The target was the UPF0102 protein CL827_04015 from Bacteroidota.

Target sequence: MKLNNSHLTLGNLGEQKAKEYLLNKGYQILEKNWKHQKYEIDIIAIDGVELVIIEVKTRRNVLISIEKTISYSQQKRIILAADAFIKLNNIDLEVRFDLILIERSLKSYKFTHCKEIFYPTID

Starting minibinder sequence: MEVTDDGEIILDFGDRRLRASSRDVSPATIRIIRELYERARTNPGALQLLLSFFENQGIEVRED

This is the structural model for those sequences.
Amino acid sequence: MKLNNSHLTLGNLGEQKAKEYLLNKGYQILEKNWKHQKYEIDIIAIDGVELVIIEVKTRRNVLISIEKTISYSQQKRIILAADAFIKLNNIDLEVRFDLILIERSLKSYKFTHCKEIFYPTID
Amino acid sequence: MEVTDDGEIILDFGDRRLRASSRDVSPATIRIIRELYERARTNPGALQLLLSFFENQGIEVRED
């Protein structure tokens, strides 16, 4: 499949780089840029026995702590989207929520993969 | 689903058959293909997920 060059924005390039990073680490990628109704998930993968929902953030100069990178409202949206994906596809794997932070400097990219950046909240 | 001695993964859906190479595919990935195939056999909507998986893993697929 040939991708149009207009799809290679900073965000799209970051998501493609995150996919490549995950494949190199042995993850199996189920979906990239999954959209269903109002739900969006950047990357959905399997890491052994877990379903991994991955948010990708690309920043030029990050001064904000990693814990603040995904807001509470974003966490809630991601959790709802993951639930929708699981129900739609009848998935019976344990679920993990990860962040891949990509920091672009003048000459390089720095990848930070935060496993289990948050947990689903109960009550 | 059949994984042949000559390195093919054969996915039979009755009226169609898909073939993928198993040569550069890990046993963990084959297990996931098997699970997705079983769902797709009884749920035609699940076929889209299997095809997306092949594409995202870089596994070329052909149909007989």

All structures were predicted, and every verdict on binding came from scoring their interfaces rather than from measurement.

## Variant 1: A28T and L49N

The binder substitutions A28T in helix 1 and L49N in helix 2 together scored below the starting design. Neither sequence could be placed reliably on the target, so contacts offered no explanation, and the two effects could not be separated. The starting design remained the incumbent, the best design so far.

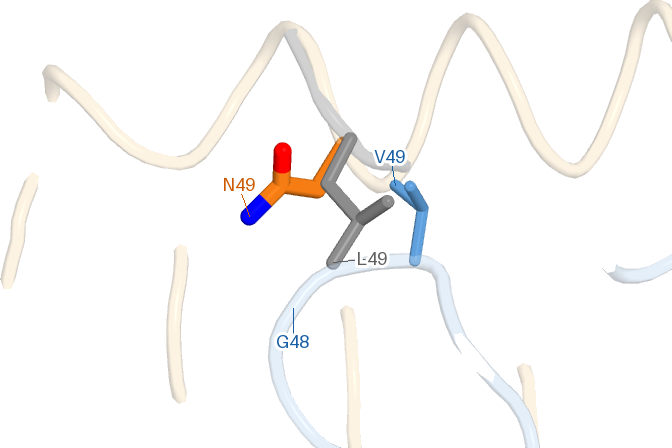
Binder L49N near target G48 and V49, with the old binder laid onto the new pose, the old side chain gray, the new one orange and target residues blue. Dashes in these pictures mark polar contacts in a single prediction; the text goes by what most predictions agree on, which may be fewer bonds.

## Variant 2: F53S

F53S, in binder helix 2, was inferior to the incumbent by the score. It exchanged a large aromatic ring for a small polar side chain, but the binding mode was uncertain both before and after, so no particular contact could be blamed. The variant was dropped.

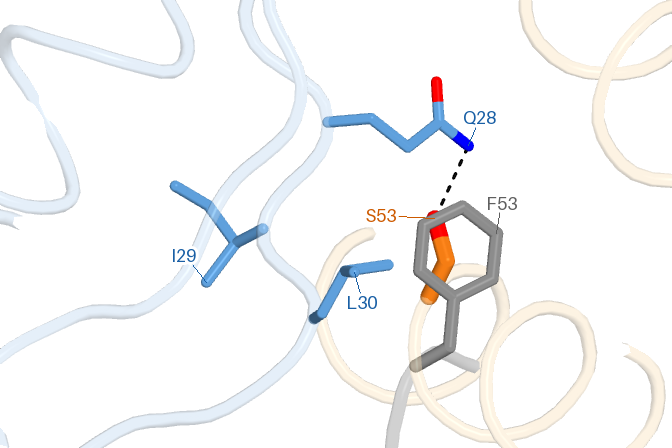
Binder F53S beside target Q28, I29 and L30.

## Variant 3: F53T

F53T, at the same binder position, was predicted to impair binding. Again there was no dependable placement to interpret. Taken with serine, threonine tentatively suggested that small hydroxyl side chains suited this site poorly. The starting design was kept.

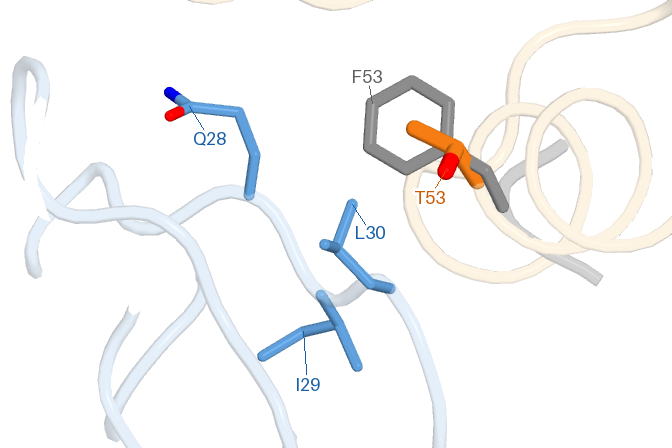
Binder F53T beside target Q28, I29 and L30.

## Variant 4: N56S

N56S, a turn further along binder helix 2, scored below the incumbent and was discarded. Serine is shorter than asparagine and offers fewer ways to hydrogen bond, but with neither complex well defined, the cause remained open.

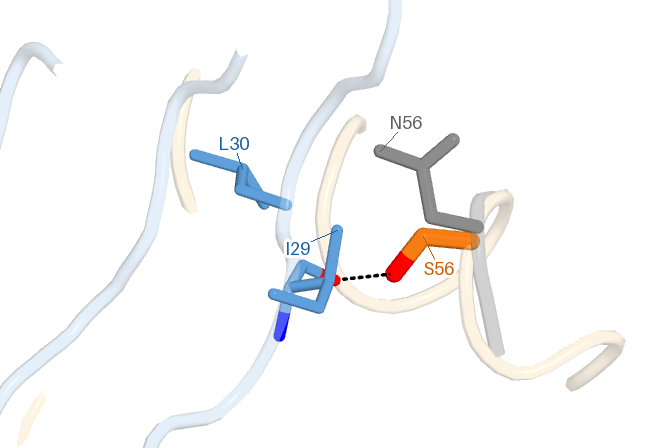
Binder N56S near target I29 and L30, with the old binder laid onto the new pose.

## Variant 5: F53A and Q57M

The pair F53A and Q57M, both in binder helix 2, was predicted to improve binding. A well-defined complex appeared for the first time, with binder A53 resting against target L30 and binder M57 against target Q28. Both side chains are nonpolar, and they plausibly helped the helix settle along this target strand. Neither could be credited alone on this evidence, and both were carried into the new incumbent.

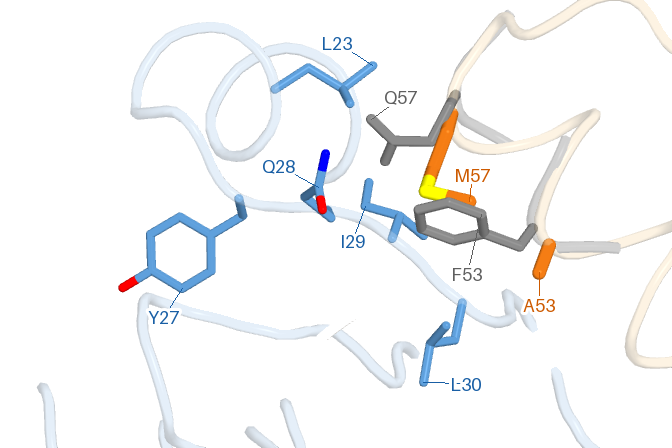
Binder F53A and Q57M with target L23, Y27, Q28, I29 and L30.

## Variant 6: M57Q

Reverting the binder with M57Q, while keeping A53, scored far below the incumbent. Methionine had lain against target Q28, whereas with glutamine the binder had no reliable placement. The two side chains are similar in length, so the nonpolar character of methionine probably mattered. F53A alone had evidently been insufficient, and M57 stayed.

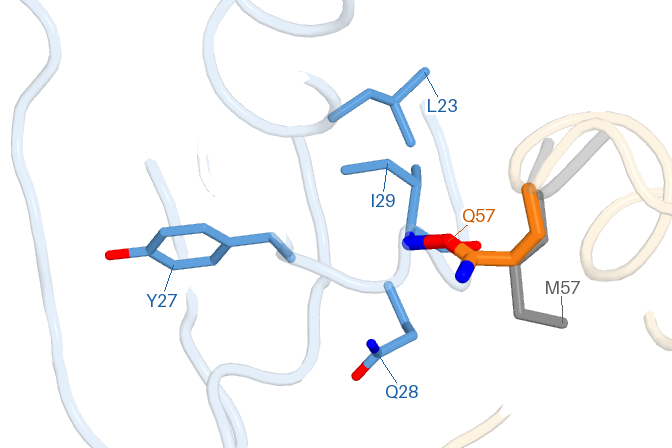
Binder M57Q with target L23, Y27, Q28 and I29.

## Variant 7: V25R

V25R, in a binder loop, was predicted to destabilize the complex severely. Valine had only grazed target Q28, yet arginine left the whole binding mode uncertain. So faint a contact did not explain the size of the loss, although a long, charged side chain may have been hard to accommodate there. V25 was retained.

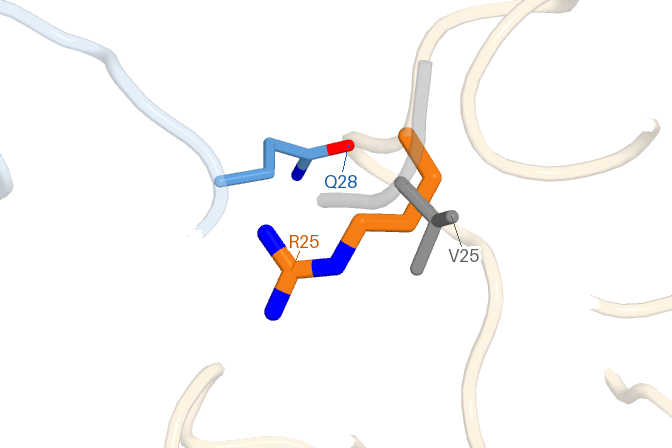
Binder V25R near target Q28, with the variant laid onto the earlier design's pose.

## Variant 8: E35F

E35F, in binder helix 1, was far superior by the score. Glutamate had hydrogen bonded to target N90, while phenylalanine lay against target I91 and L93, hydrophobic loop residues that an aromatic ring is well suited to cover.

The binder also shifted. Its I32 met target Q28, and its R39 and N43 formed hydrogen bonds to the backbones of target N90 and L88, respectively. The hydrogen bonds from binder D24 and S26 to target Q28 disappeared. The gain probably reflected both the ring's packing and this new seating, and the variant became the incumbent.

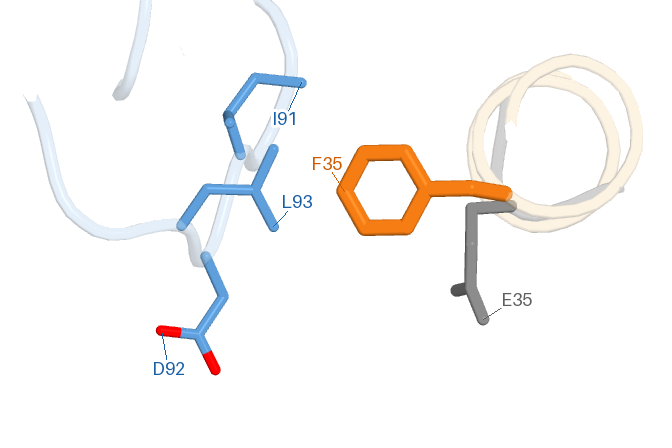
Binder E35F with target I91, D92 and L93, with the old binder laid onto the new pose.

## Variant 9: M57Q

M57Q, now made in the binder carrying F35, was predicted to impair binding greatly. Methionine had contacted target Q28 and I29, and its replacement again left the complex poorly defined. The new contacts from helix 1 apparently could not compensate for a polar residue at this point on helix 2. The incumbent was unchanged.

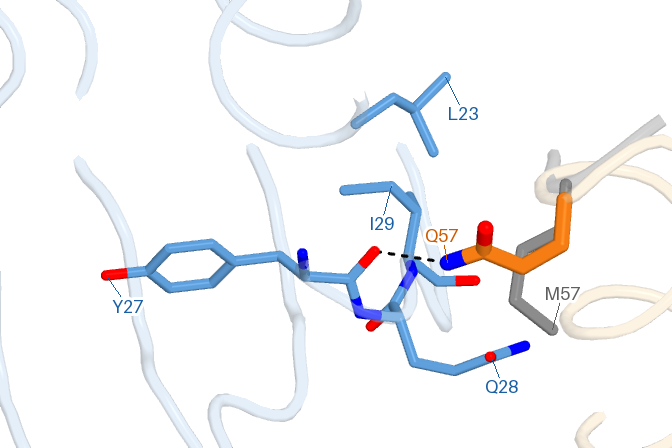
Binder M57Q beside target L23, Y27, Q28 and I29.

## Variant 10: D6R and F35H

Combining D6R in a binder loop with F35H in helix 1 scored far below the incumbent. Position 6 had no persistent contact with the target as either residue. Binder H35 left target I91 and L93, instead leaning on target N90 and hydrogen bonding to its backbone.

The binder shifted, regaining the bonds from its D24 and S26 to target Q28 and losing the I32, R39 and N43 interactions acquired in variant 8. This reversal pointed to the more polar histidine as the likely cause, though D6R was not tested alone. Neither substitution was kept.

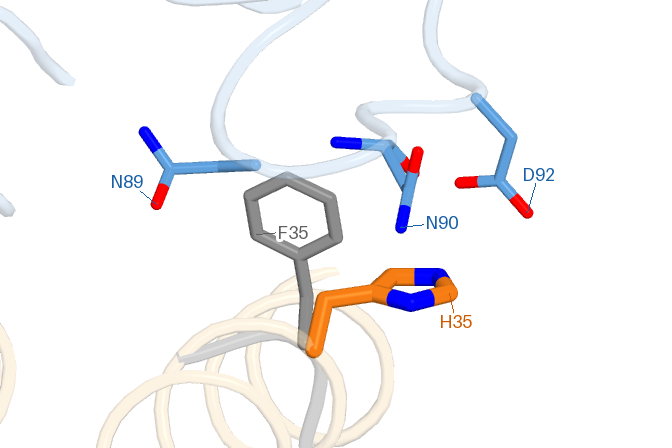
Binder F35H with target N89, N90 and D92, with the old binder laid onto the new pose.

## Variant 11: A28Q

A28Q, in binder helix 1, was far inferior by the score. The alanine had made only marginal contact with target Q28, and the glutamine variant could not be positioned with confidence. A larger side chain may have crowded the approach to the target strand, but the contacts did not establish this. Alanine stayed.

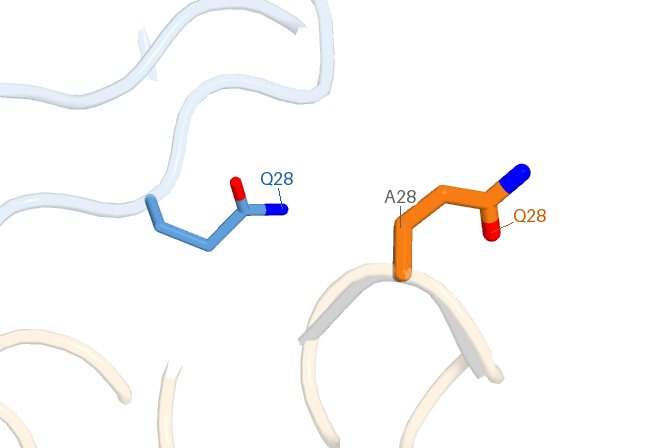
Binder A28Q near target Q28, with the variant laid onto the earlier design's pose.

## Variant 12: G45H

G45H, in binder helix 2, was predicted to stabilize the complex. Glycine had merely brushed target N89. Histidine supplied a side chain that reached target L88, and the backbone of neighbouring binder A46 gained a hydrogen bond to target N89. Closer engagement of this target helix was a plausible source of the gain, and replacing a flexible glycine may also have steadied the binder. H45 joined the incumbent.

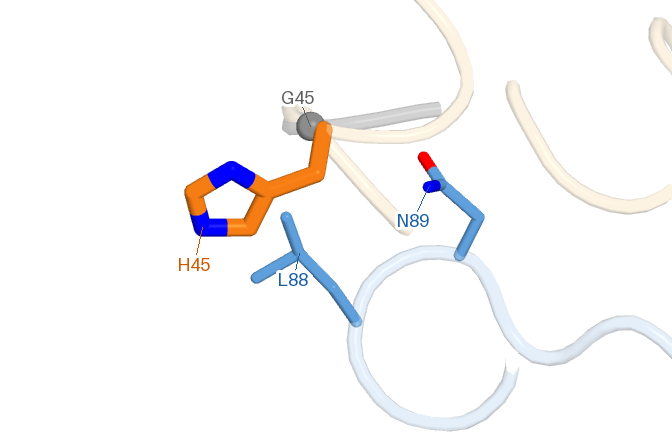
Binder G45H beside target L88 and N89.

## Variant 13: A53L

A53L, in binder helix 2, scored far below the incumbent and was rejected. Alanine had sat against target L30, close enough for a hydrogen bond between their backbones, whereas leucine gave no trustworthy arrangement. Its branched side chain may have fitted poorly against the strand. Added hydrophobicity was evidently no guarantee of a gain here.

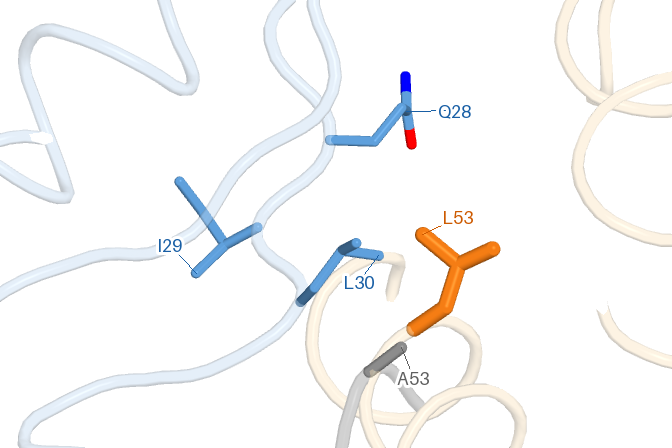
Binder A53L with target Q28, I29 and L30.

## Variant 14: M57L

M57L, in binder helix 2, was predicted to impair binding. Leucine kept the contact with target Q28 but no longer reached target I29. Binder T29 lost its hydrogen bond and packing with target Q28, and binder A53 lost its backbone bond to target L30.

A new salt bridge from binder R39 to target D92 and a contact between binder N56 and target K32 did not make up the difference. Together with the glutamine variants, this suggested that position 57 needed methionine's flexible reach as well as its nonpolar character. M57 was retained.

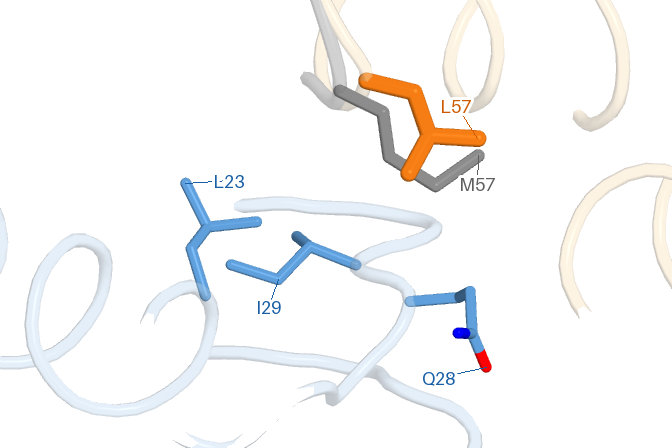
Binder M57L with target L23, Q28 and I29.

## Variant 15: A53F

A53F, which restored the binder's original residue, scored about level with the incumbent. The ring spread across target Q28, I29 and L30, but alanine's backbone bond to L30 was absent. Binder M57 gained contact with target L23, while binder T29 stopped packing against target Q28.

These changes seemed to cancel. Size alone therefore could not explain the leucine result, and Q57M looked like the main contributor in variant 5, although the background had since changed. The incumbent kept A53.

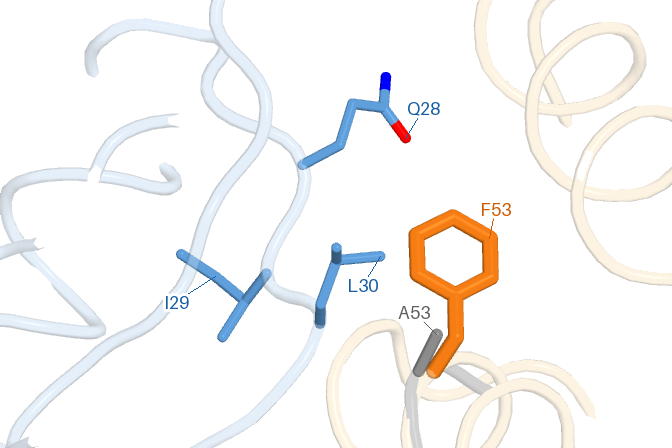
Binder A53F with target Q28, I29 and L30.

## Variant 16: R39K

R39K, in binder helix 1, was predicted to leave binding essentially unchanged. Like arginine, lysine lay against target N90 and hydrogen bonded to its backbone. It added a salt bridge to target D92 without evident benefit, perhaps because surface charge pairs must compete with water. Either long, basic side chain seemed adequate, and R39 stayed.

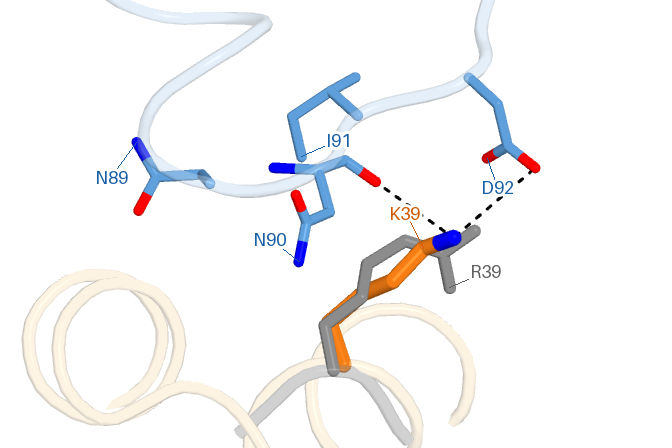
Binder R39K with target N89, N90, I91 and D92.

## Variant 17: H45N and A53M

H45N and A53M, both in binder helix 2, were together inferior by the score. Asparagine preserved histidine's contact with target L88. Methionine touched target Q28 and L30 but lacked alanine's backbone bond to L30, and binder M57 gained contact with target L23. Since A53F had lost the same bond without penalty, the contacts did not clearly explain the decline. Neither substitution could be singled out, and both were dropped.

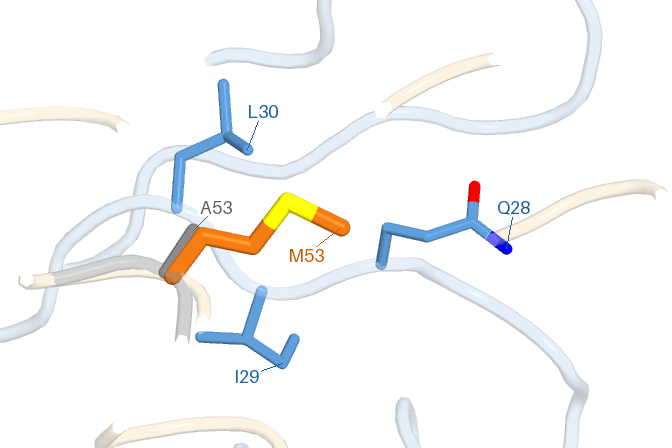
Binder A53M with target Q28, I29 and L30.

## Variant 18: F35Y

F35Y, in binder helix 1, was comparable to the incumbent by the score. Tyrosine kept the contact with target L93, gave up target I91, and hydrogen bonded to the side chain and backbone of target D92. Binder R39 also formed a salt bridge with that aspartate. The polar gains appeared to balance the reduced hydrophobic packing, and F35 was kept.

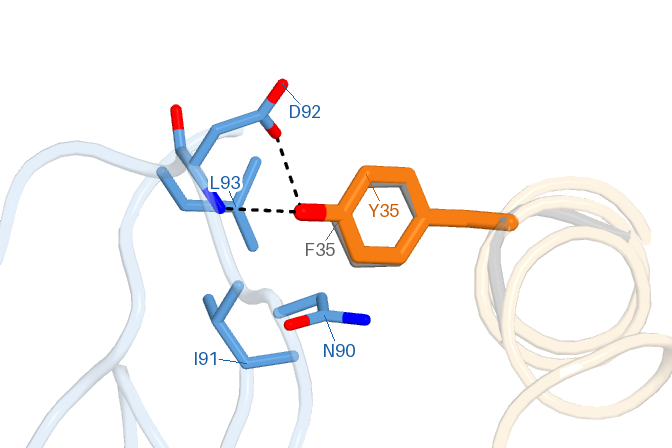
Binder F35Y with target N90, I91, D92 and L93.

## The final design and what the predictions favored

The best design overall was variant 12, carrying E35F, G45H, F53A and Q57M. It scored far above the starting design and had a confidently predicted interface.

Final sequence: MEVTDDGEIILDFGDRRLRASSRDVSPATIRIIRFLYERARTNPHALQLLLSAFENMGIEVRED

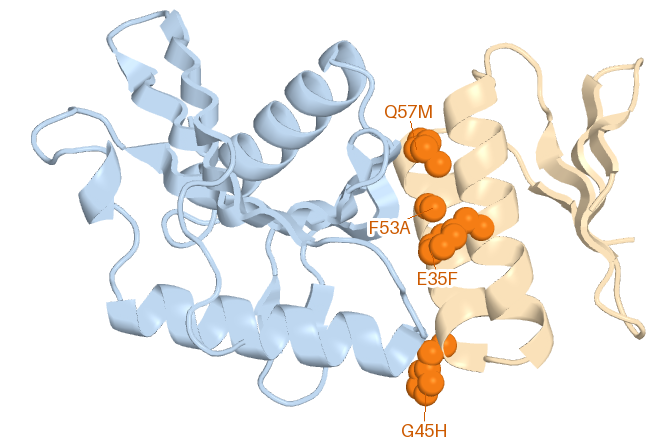
The whole final complex, with the target pale blue, the binder pale orange and the side chains that differ from the start as orange spheres.

The predictions favored a binder that engaged both the target strand from Q28 to E31 and the target helix and loop from F85 to L93. On the strand, they favored a long, flexible, nonpolar methionine at binder position 57, against target Q28 and I29, with alanine or phenylalanine at position 53 over target L30. Polar binder residues supplied hydrogen bonds around this packing: T29 to target Q28, S52 to target E31, N56 to target K19, and both S52 and N56 to the backbone of target L30. Binder I32 covered target Q28 and I46, while binder L49 bridged the two regions through target L30, E31, F85 and N89. These supporting roles were read from the final model and were not tested by substitution in it.

On the helix and loop, the predictions favored phenylalanine or tyrosine at binder position 35, against target L93, and arginine or lysine at position 39, reaching the backbone of target N90. Histidine was preferred to glycine at binder position 45, beside target L88, with nearby hydrogen bonds from binder N43 and A46 to target L88 and N89, respectively.

In the binder, the predictions disfavored glutamine or leucine at 57, leucine at 53, arginine at 25 and glutamine at 28. Weaker evidence, from paired substitutions or poorly defined complexes, also argued against histidine at 35, serine at 56, and serine, threonine or methionine at 53. Extra polar bonds to target D92 brought no net predicted gain, whereas every improvement had placed a well-fitting nonpolar or aromatic side chain against the target.